Engineer: The target is a HAD family hydrolase from Gammaproteobacteria: MSIASTRLLDYAQAILFDLDGTLLDTARDLVNALEIVCAEENQPAPEAGVAAHYVSTGGIGLVRLAFPEHDEAAQELLRQRLVTTYEQNLCIHTDAYPGIHTVLDALDHAGIAWGVVTNKMKYLADPILEQLDLRRRCATVVGGDTAARNKPHPAPIHFALNEMGVKPDQAVYVGDAEKDVIAGKAAGTRTIAVTWGYIIPGHDPHSWDADYTIDEPEQLLNL

The starting minibinder is: NKDEEVLALLKKKGLDEDVKKFVKKKAEEADSDSDSDSDSDSDLDSRKKEAKLKKKFNIEAAEFLKKKGGSELSYEEETNIIVFATKIFNILRQ

In silico complex, binder last:
Amino acid sequence: MSIASTRLLDYAQAILFDLDGTLLDTARDLVNALEIVCAEENQPAPEAGVAAHYVSTGGIGLVRLAFPEHDEAAQELLRQRLVTTYEQNLCIHTDAYPGIHTVLDALDHAGIAWGVVTNKMKYLADPILEQLDLRRRCATVVGGDTAARNKPHPAPIHFALNEMGVKPDQAVYVGDAEKDVIAGKAAGTRTIAVTWGYIIPGHDPHSWDADYTIDEPEQLLNL
Amino acid sequence: NKDEEVLALLKKKGLDEDVKKFVKKKAEEADSDSDSDSDSDSDLDSRKKEAKLKKKFNIEAAEFLKKKGGSELSYEEETNIIVFATKIFNILRQ
Repeated sequence: MSIASTRLLDYAQAILFDLDGTLLDTARDLVNALEIVCAEENQPAPEAGVAAHYVSTGGIGLVRLAFPEHDEAAQELLRQRLVTTYEQNLCIHTDAYPGIHTVLDALDHAGIAWGVVTNKMKYLADPILEQLDLRRRCATVVGGDTAARNKPHPAPIHFALNEMGVKPDQAVYVGDAEKDVIAGKAAGTRTIAVTWGYIIPGHDPHSWDADYTIDEPEQLLNL
Repeated sequence: NKDEEVLALLKKKGLDEDVKKFVKKKAEEADSDSDSDSDSDSDLDSRKKEAKLKKKFNIEAAEFLKKKGGSELSYEEETNIIVFATKIFNILRQ
């Protein structure tokens, strides 16, 4: 029997993905919602390209960017309005990144289960995934409203793997934020950092100490 | 089977009756807190209400486990118990 190098997909029983900035390019719809709230407040909106970098920080991060002079209580009310506005237009421009469908099709063909672990609320993630005809292919979807704690805590990843019946050391977590790498490592998974998502200026995914860092989705298939 | 592993863990830790009582109580509370029906609820509104109920349960379950013996549970063990409890919670309130 020869000793061959073990490729990731020869070993993994489950692949879990972050949603925003990893599987789906959701920034345009979120920034549109922020622009509406800013207009209602007679406040100039941040430049769309700048705002897109902050999608991974959630609705509160976008509100802090647009309304930095407001106190925490006022920002929380604005966050609620942002979410309500976004709820009305969840999936106008949202779509999978180039190469994502190729990766997911390869996982399905290989019989490797995959799912979503996101801090985005599941009640928002599910209808988006349904509209894109991806929900039925997910073994699990864990959102910010699913587990008792969110990333960077490992609980949502443990939640997902329990639902899939897969041990953490046979699983991979893929994300575009440092909190994803922290959560995956704390859960005991292999970790992949991706560079195509919503990276805050000055942050470097190569510095997050993930097991792999990749620049295009299809590179996952050759790890 | 993961559910069988969780049941064995609960019995080993002496938590099985405490968790059963907790889940039953929370299912009863969720039943009594339900709004009167609203025929105008959108699909998204219904998902949002369901998500809030489940999140509240998960947070309360985590707090319950910390008080009863959570210092002896790993995060993975705690989470596995909560997933199991959530399945029972959902069954009981349907």

Analyst: All structures and effects on binding here are computed, not measured.

Engineer: What happens with K48->R and E76->D in the binder?

Analyst: Predicted binding is greatly reduced, and no reliable complex emerges. In the template, the best design so far, K48 on helix 3 forms a salt bridge with target E87 and lies against Y123. E76 on helix 4 meets target H158 and P168. Both substitutions preserve charge, so altered reach or shape may matter, at either position.

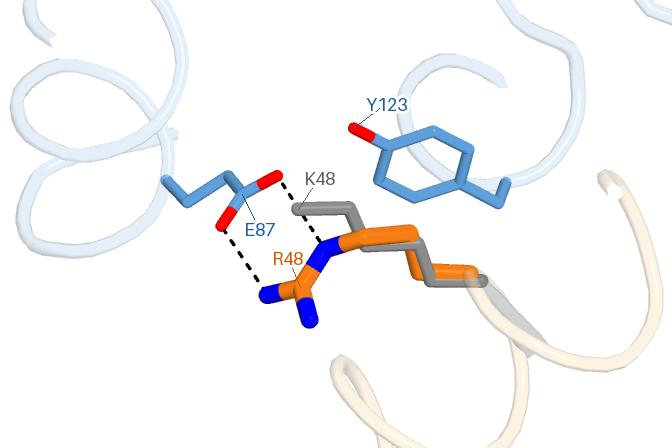
K48->R near target E87 and Y123, with the old side chain gray, the new one orange and target residues blue. Only one of the repeated predictions is pictured each time, with dashes for its possible hydrogen bonds; only those that persist from model to model count as bonds in the text.

Engineer: How about K12->E with I59->V?

Analyst: This candidate ranks higher and becomes the template. Position 12, on helix 1, makes no lasting target contact with either residue. On helix 3, I59 only grazes target A148, whereas the smaller valine settles against it. Binder A51 loses contact with target Y123. A snugger fit at 59 could explain the gain, though neither substitution is isolated.

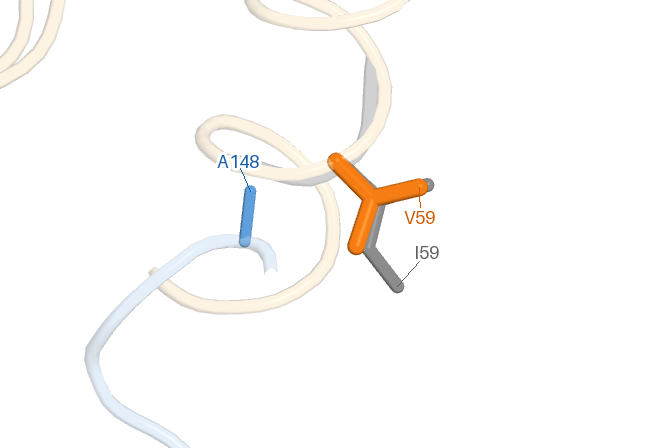
I59->V beside target A148.

Engineer: And R47->K with Y75->I?

Analyst: It ranks lower. R47, on helix 3, lies along target Y123 and P127 and forms a salt bridge with E130, while lysine merely brushes Y123. On helix 4, isoleucine keeps the tyrosine's contacts with target H153 and P154. That suggests the cost lies in losing arginine's reach and broad, flat charged group.

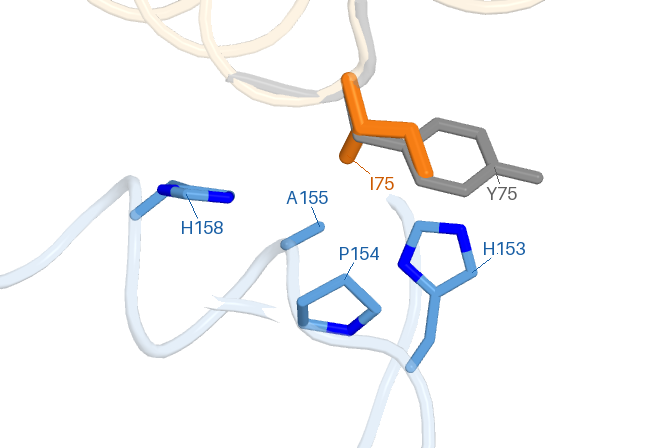
Y75->I with target H153, P154, A155 and H158.

Engineer: What do K2->F and Y75->D do?

Analyst: Predicted binding is sharply reduced, with no dependable placement of the binder. K2, on helix 1, normally touches target N162, and Y75 rests against target H153 and P154. The pair trades a charge for a ring at one site and a ring for a charge at the other. The contacts don't reveal why it fares so poorly.

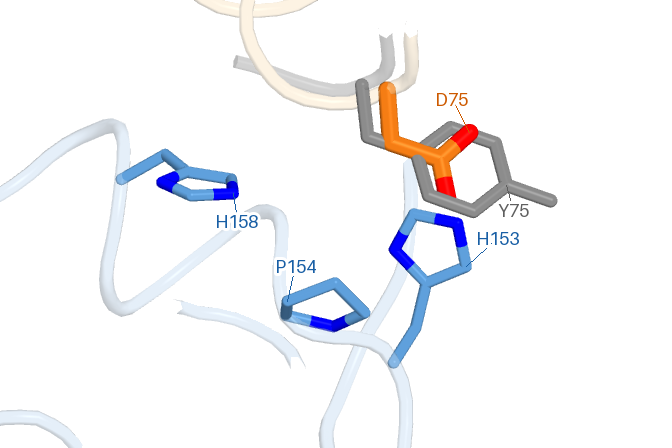
Y75->D near target H153, P154 and H158.

Engineer: What about S46->K and A51->S, both on helix 3?

Analyst: Predicted binding is essentially unchanged, so the template stays. Neither residue at 46 engages the target. A51 touches target D145; serine keeps that contact, adds a hydrogen bond to it and reaches Y123. Binder E78 also gains a salt bridge with target R149, yet these additions bring no clear benefit.

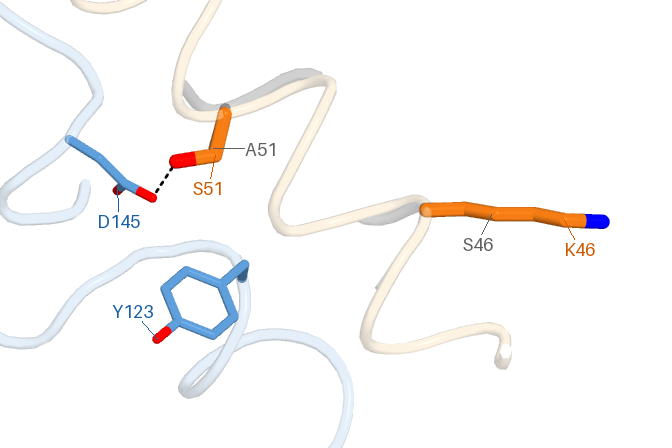
A51->S and S46->K, with target Y123 and D145.

Engineer: Suppose A51->S is paired with Y75->D.

Analyst: The candidate ranks about level with the template and isn't kept. S51 again touches target Y123 and hydrogen-bonds to D145. D75 still meets target H153 and P154, while binder E76 loses target P168. So the ring at 75 appears dispensable here, and aspartate alone doesn't account for the earlier drop.

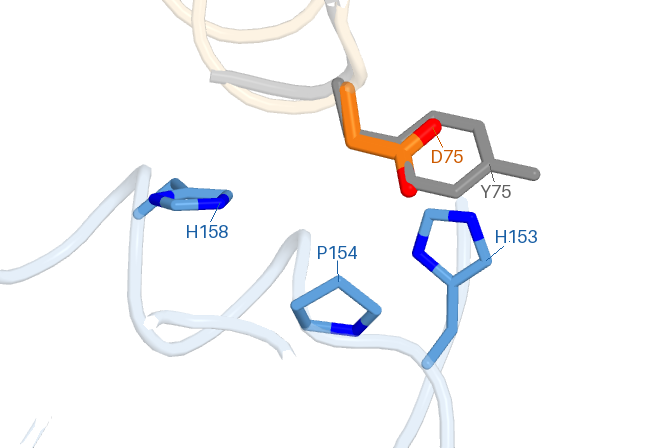
Y75->D alongside target H153, P154 and H158.

Engineer: What comes of A61->M with I88->E?

Analyst: There is no appreciable change in rank, and the template stands. Position 61 on helix 3 and position 88 on helix 4 lack stable target contacts before and after, which may explain the tolerance. Elsewhere, binder A51 regains target Y123, and binder E78 pairs with target R149.

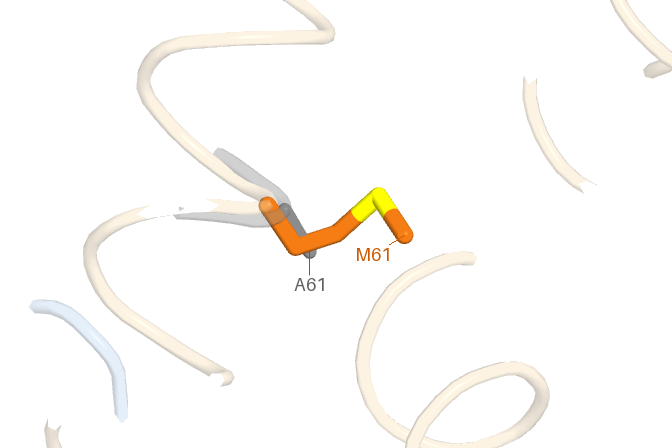
A61->M, with no target residue close enough to draw.

Engineer: And A51->E together with E76->K?

Analyst: That ranks far lower, and the binder's position becomes uncertain. A51 sits against target D145, so glutamate would put a larger, negative side chain beside another acid. Lysine reverses the charge where E76 meets target H158 and P168. Either could plausibly disrupt the interface.

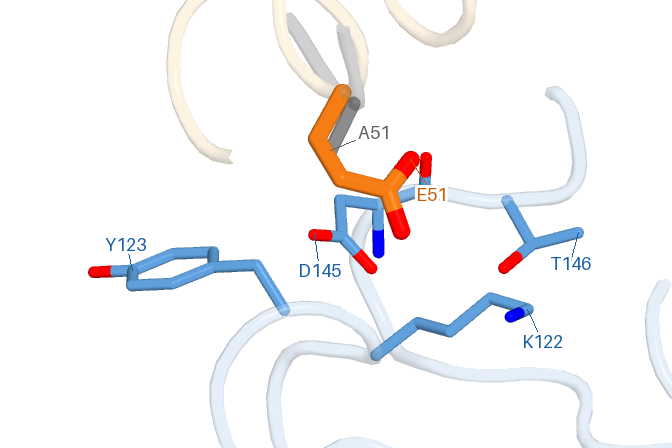
A51->E laid onto the template's pose, with target K122, Y123, D145 and T146.

Engineer: How does K48->R fare with K55->E?

Analyst: Predicted binding is heavily reduced. R48 keeps the salt bridge to target E87 and the contact with Y123. On helix 3, K55 donates hydrogen bonds to the backbone of target G144 and A147 and touches D145. Glutamate cannot donate them and leaves a negative charge against D145, making it the likelier cause. Binder E76 also loses target P168, and new contacts from binder L44, A51 and E78 to target L90, Y123 and R149, respectively, don't compensate.

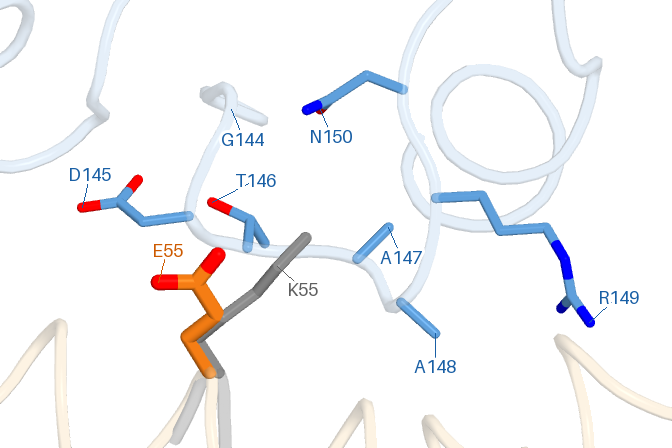
K55->E beside the target loop from G144 to N150.

Engineer: What about R47->K with T79->N?

Analyst: The candidate ranks much lower, without a trustworthy complex. Lysine at 47 previously lost target P127 and E130. T79, on helix 4, nestles against target H158 and F159, and the more polar asparagine lacks its methyl group. That may suit those rings poorly, but the effects can't be separated.

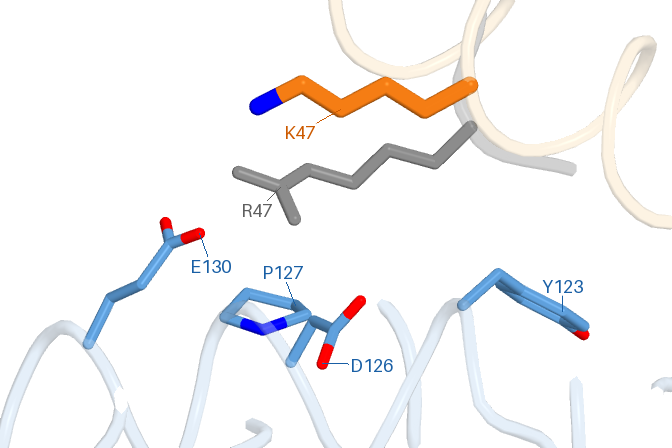
R47->K laid onto the template's pose, with target Y123, D126, P127 and E130.

Engineer: And K48->E with K55->R?

Analyst: Predicted binding is again steeply reduced, and the docking is unresolved. Glutamate at 48 would face target E87, turning attraction into repulsion. Arginine retains the charge at 55, but its bulkier tip may not fit where lysine bonds to the backbone of target G144 and A147. Either or both could be responsible.

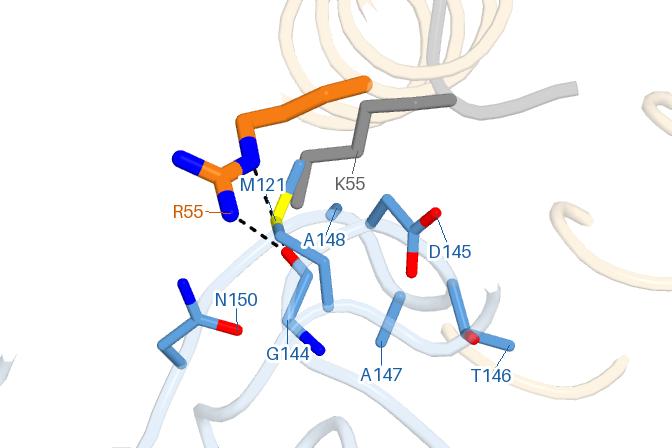
K55->R with target M121, G144 through A148, and N150.

Engineer: What happens with A51->M and T79->L?

Analyst: They rank far below the template, and the binder adopts a different pose. Position 51 leaves target D145 for P44, while position 79 leaves target H158 and F159 for Y54, T57, G61 and L65. The larger hydrophobic side chains may not fit the original interface, and their new contacts bring no predicted advantage.

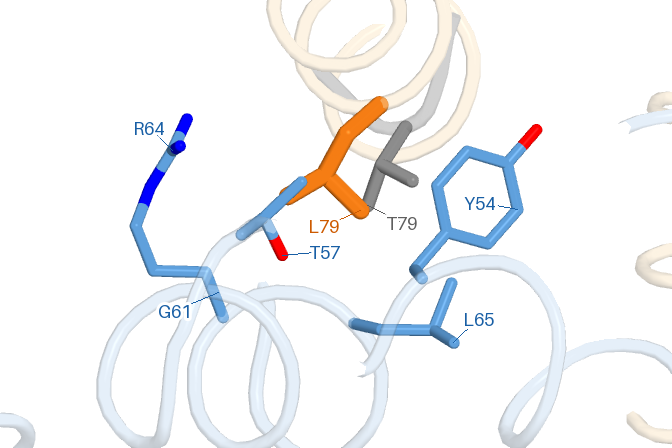
T79->L with the old binder laid onto the new pose, near target Y54, T57, G61, R64 and L65.

Engineer: How about N58->G and V59->E?

Analyst: Predicted binding is greatly reduced, with no convincing arrangement of the two proteins. N58, on helix 3, hydrogen-bonds to the backbone of target T146, and both N58 and V59 touch target A148. Glycine removes the bonding side chain and may loosen the helix, while glutamate puts charge at a nonpolar contact.

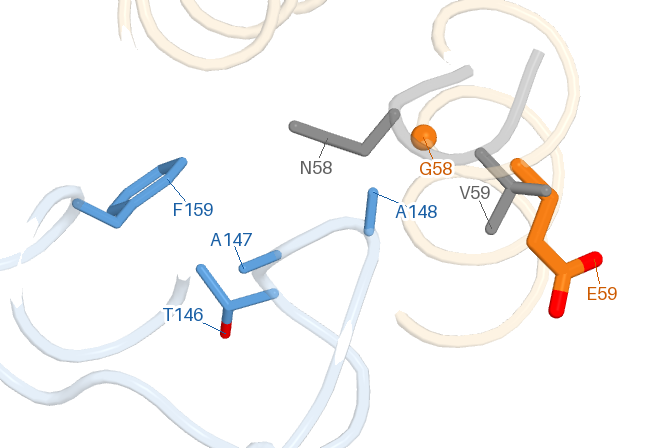
N58->G and V59->E near target T146, A147, A148 and F159.

Engineer: And N58->T with E76->T?

Analyst: This also ranks far lower and yields no reliable pose. Threonine is polar, but perhaps too short to reproduce N58's bond to target T146 or E76's contacts with target H158 and P168. Its branched shape is also less favorable in helices. Neither substitution can be singled out.

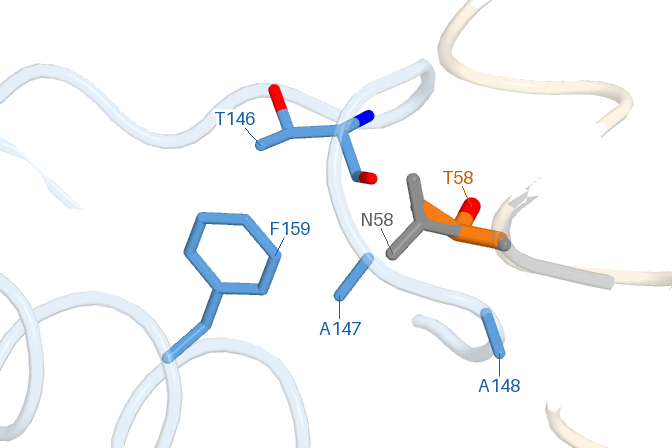
N58->T laid onto the template's pose, with target T146, A147, A148 and F159.

Engineer: What do K2->F and S71->D give?

Analyst: Predicted binding is improved, and this becomes the template. Where K2 touched only target N162, phenylalanine spreads across N162, G165, V166 and K167. Binder E5 gains a salt bridge with target K167. Position 71, in a loop, stays clear of the target. The ring's broader contact is a plausible cause, though S71->D may contribute. Since K2->F ranked far lower with Y75->D, its effect seems to depend on the accompanying substitution.

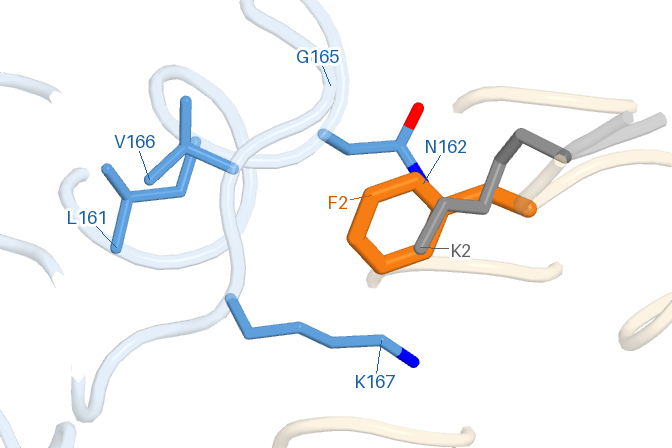
K2->F with target L161, N162, G165, V166 and K167.

Engineer: Which design is best overall?

Analyst: That candidate, which ranks above the start and has a confidently predicted interface. It carries K2->F, K12->E, I59->V and S71->D: NFDEEVLALLKEKGLDEDVKKFVKKKAEEADSDSDSDSDSDSDLDSRKKEAKLKKKFNVEAAEFLKKKGGDELSYEEETNIIVFATKIFNILRQ

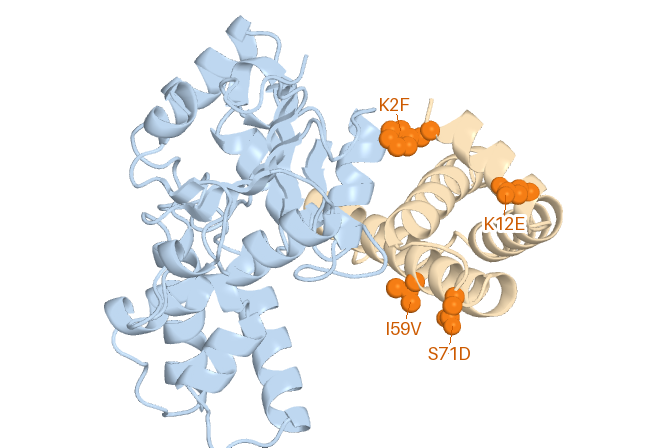
The whole final complex, with the target pale blue, the binder pale orange and side chains differing from the start as orange spheres.

Engineer: So what does this target want from a binder?

Analyst: On helix 3, the predictions favor R47 and K48 opposite target E130 and E87, with L44 joining them around target Y123. They favor alanine or serine at 51 beside target D145, K55 and N58 donating hydrogen bonds to the target's G144 to A147 loop, and possibly valine at 59.

On helix 4, they favor retaining E76, compact T79 and nonpolar V83 along target H158 and F159, N80 bonding to target N162, and E78 pairing with target R149. Position 75 can be more forgiving, depending on context. On helix 1, they favor an aromatic ring at 2 and E5 near target K167.

Since substitutions came in pairs, individual preferences remain inferences. The predictions argue against acids at 48, 51 or 55, extra bulk at 51 or 79, replacing N58 or E76, and assuming that lysine and arginine are interchangeable.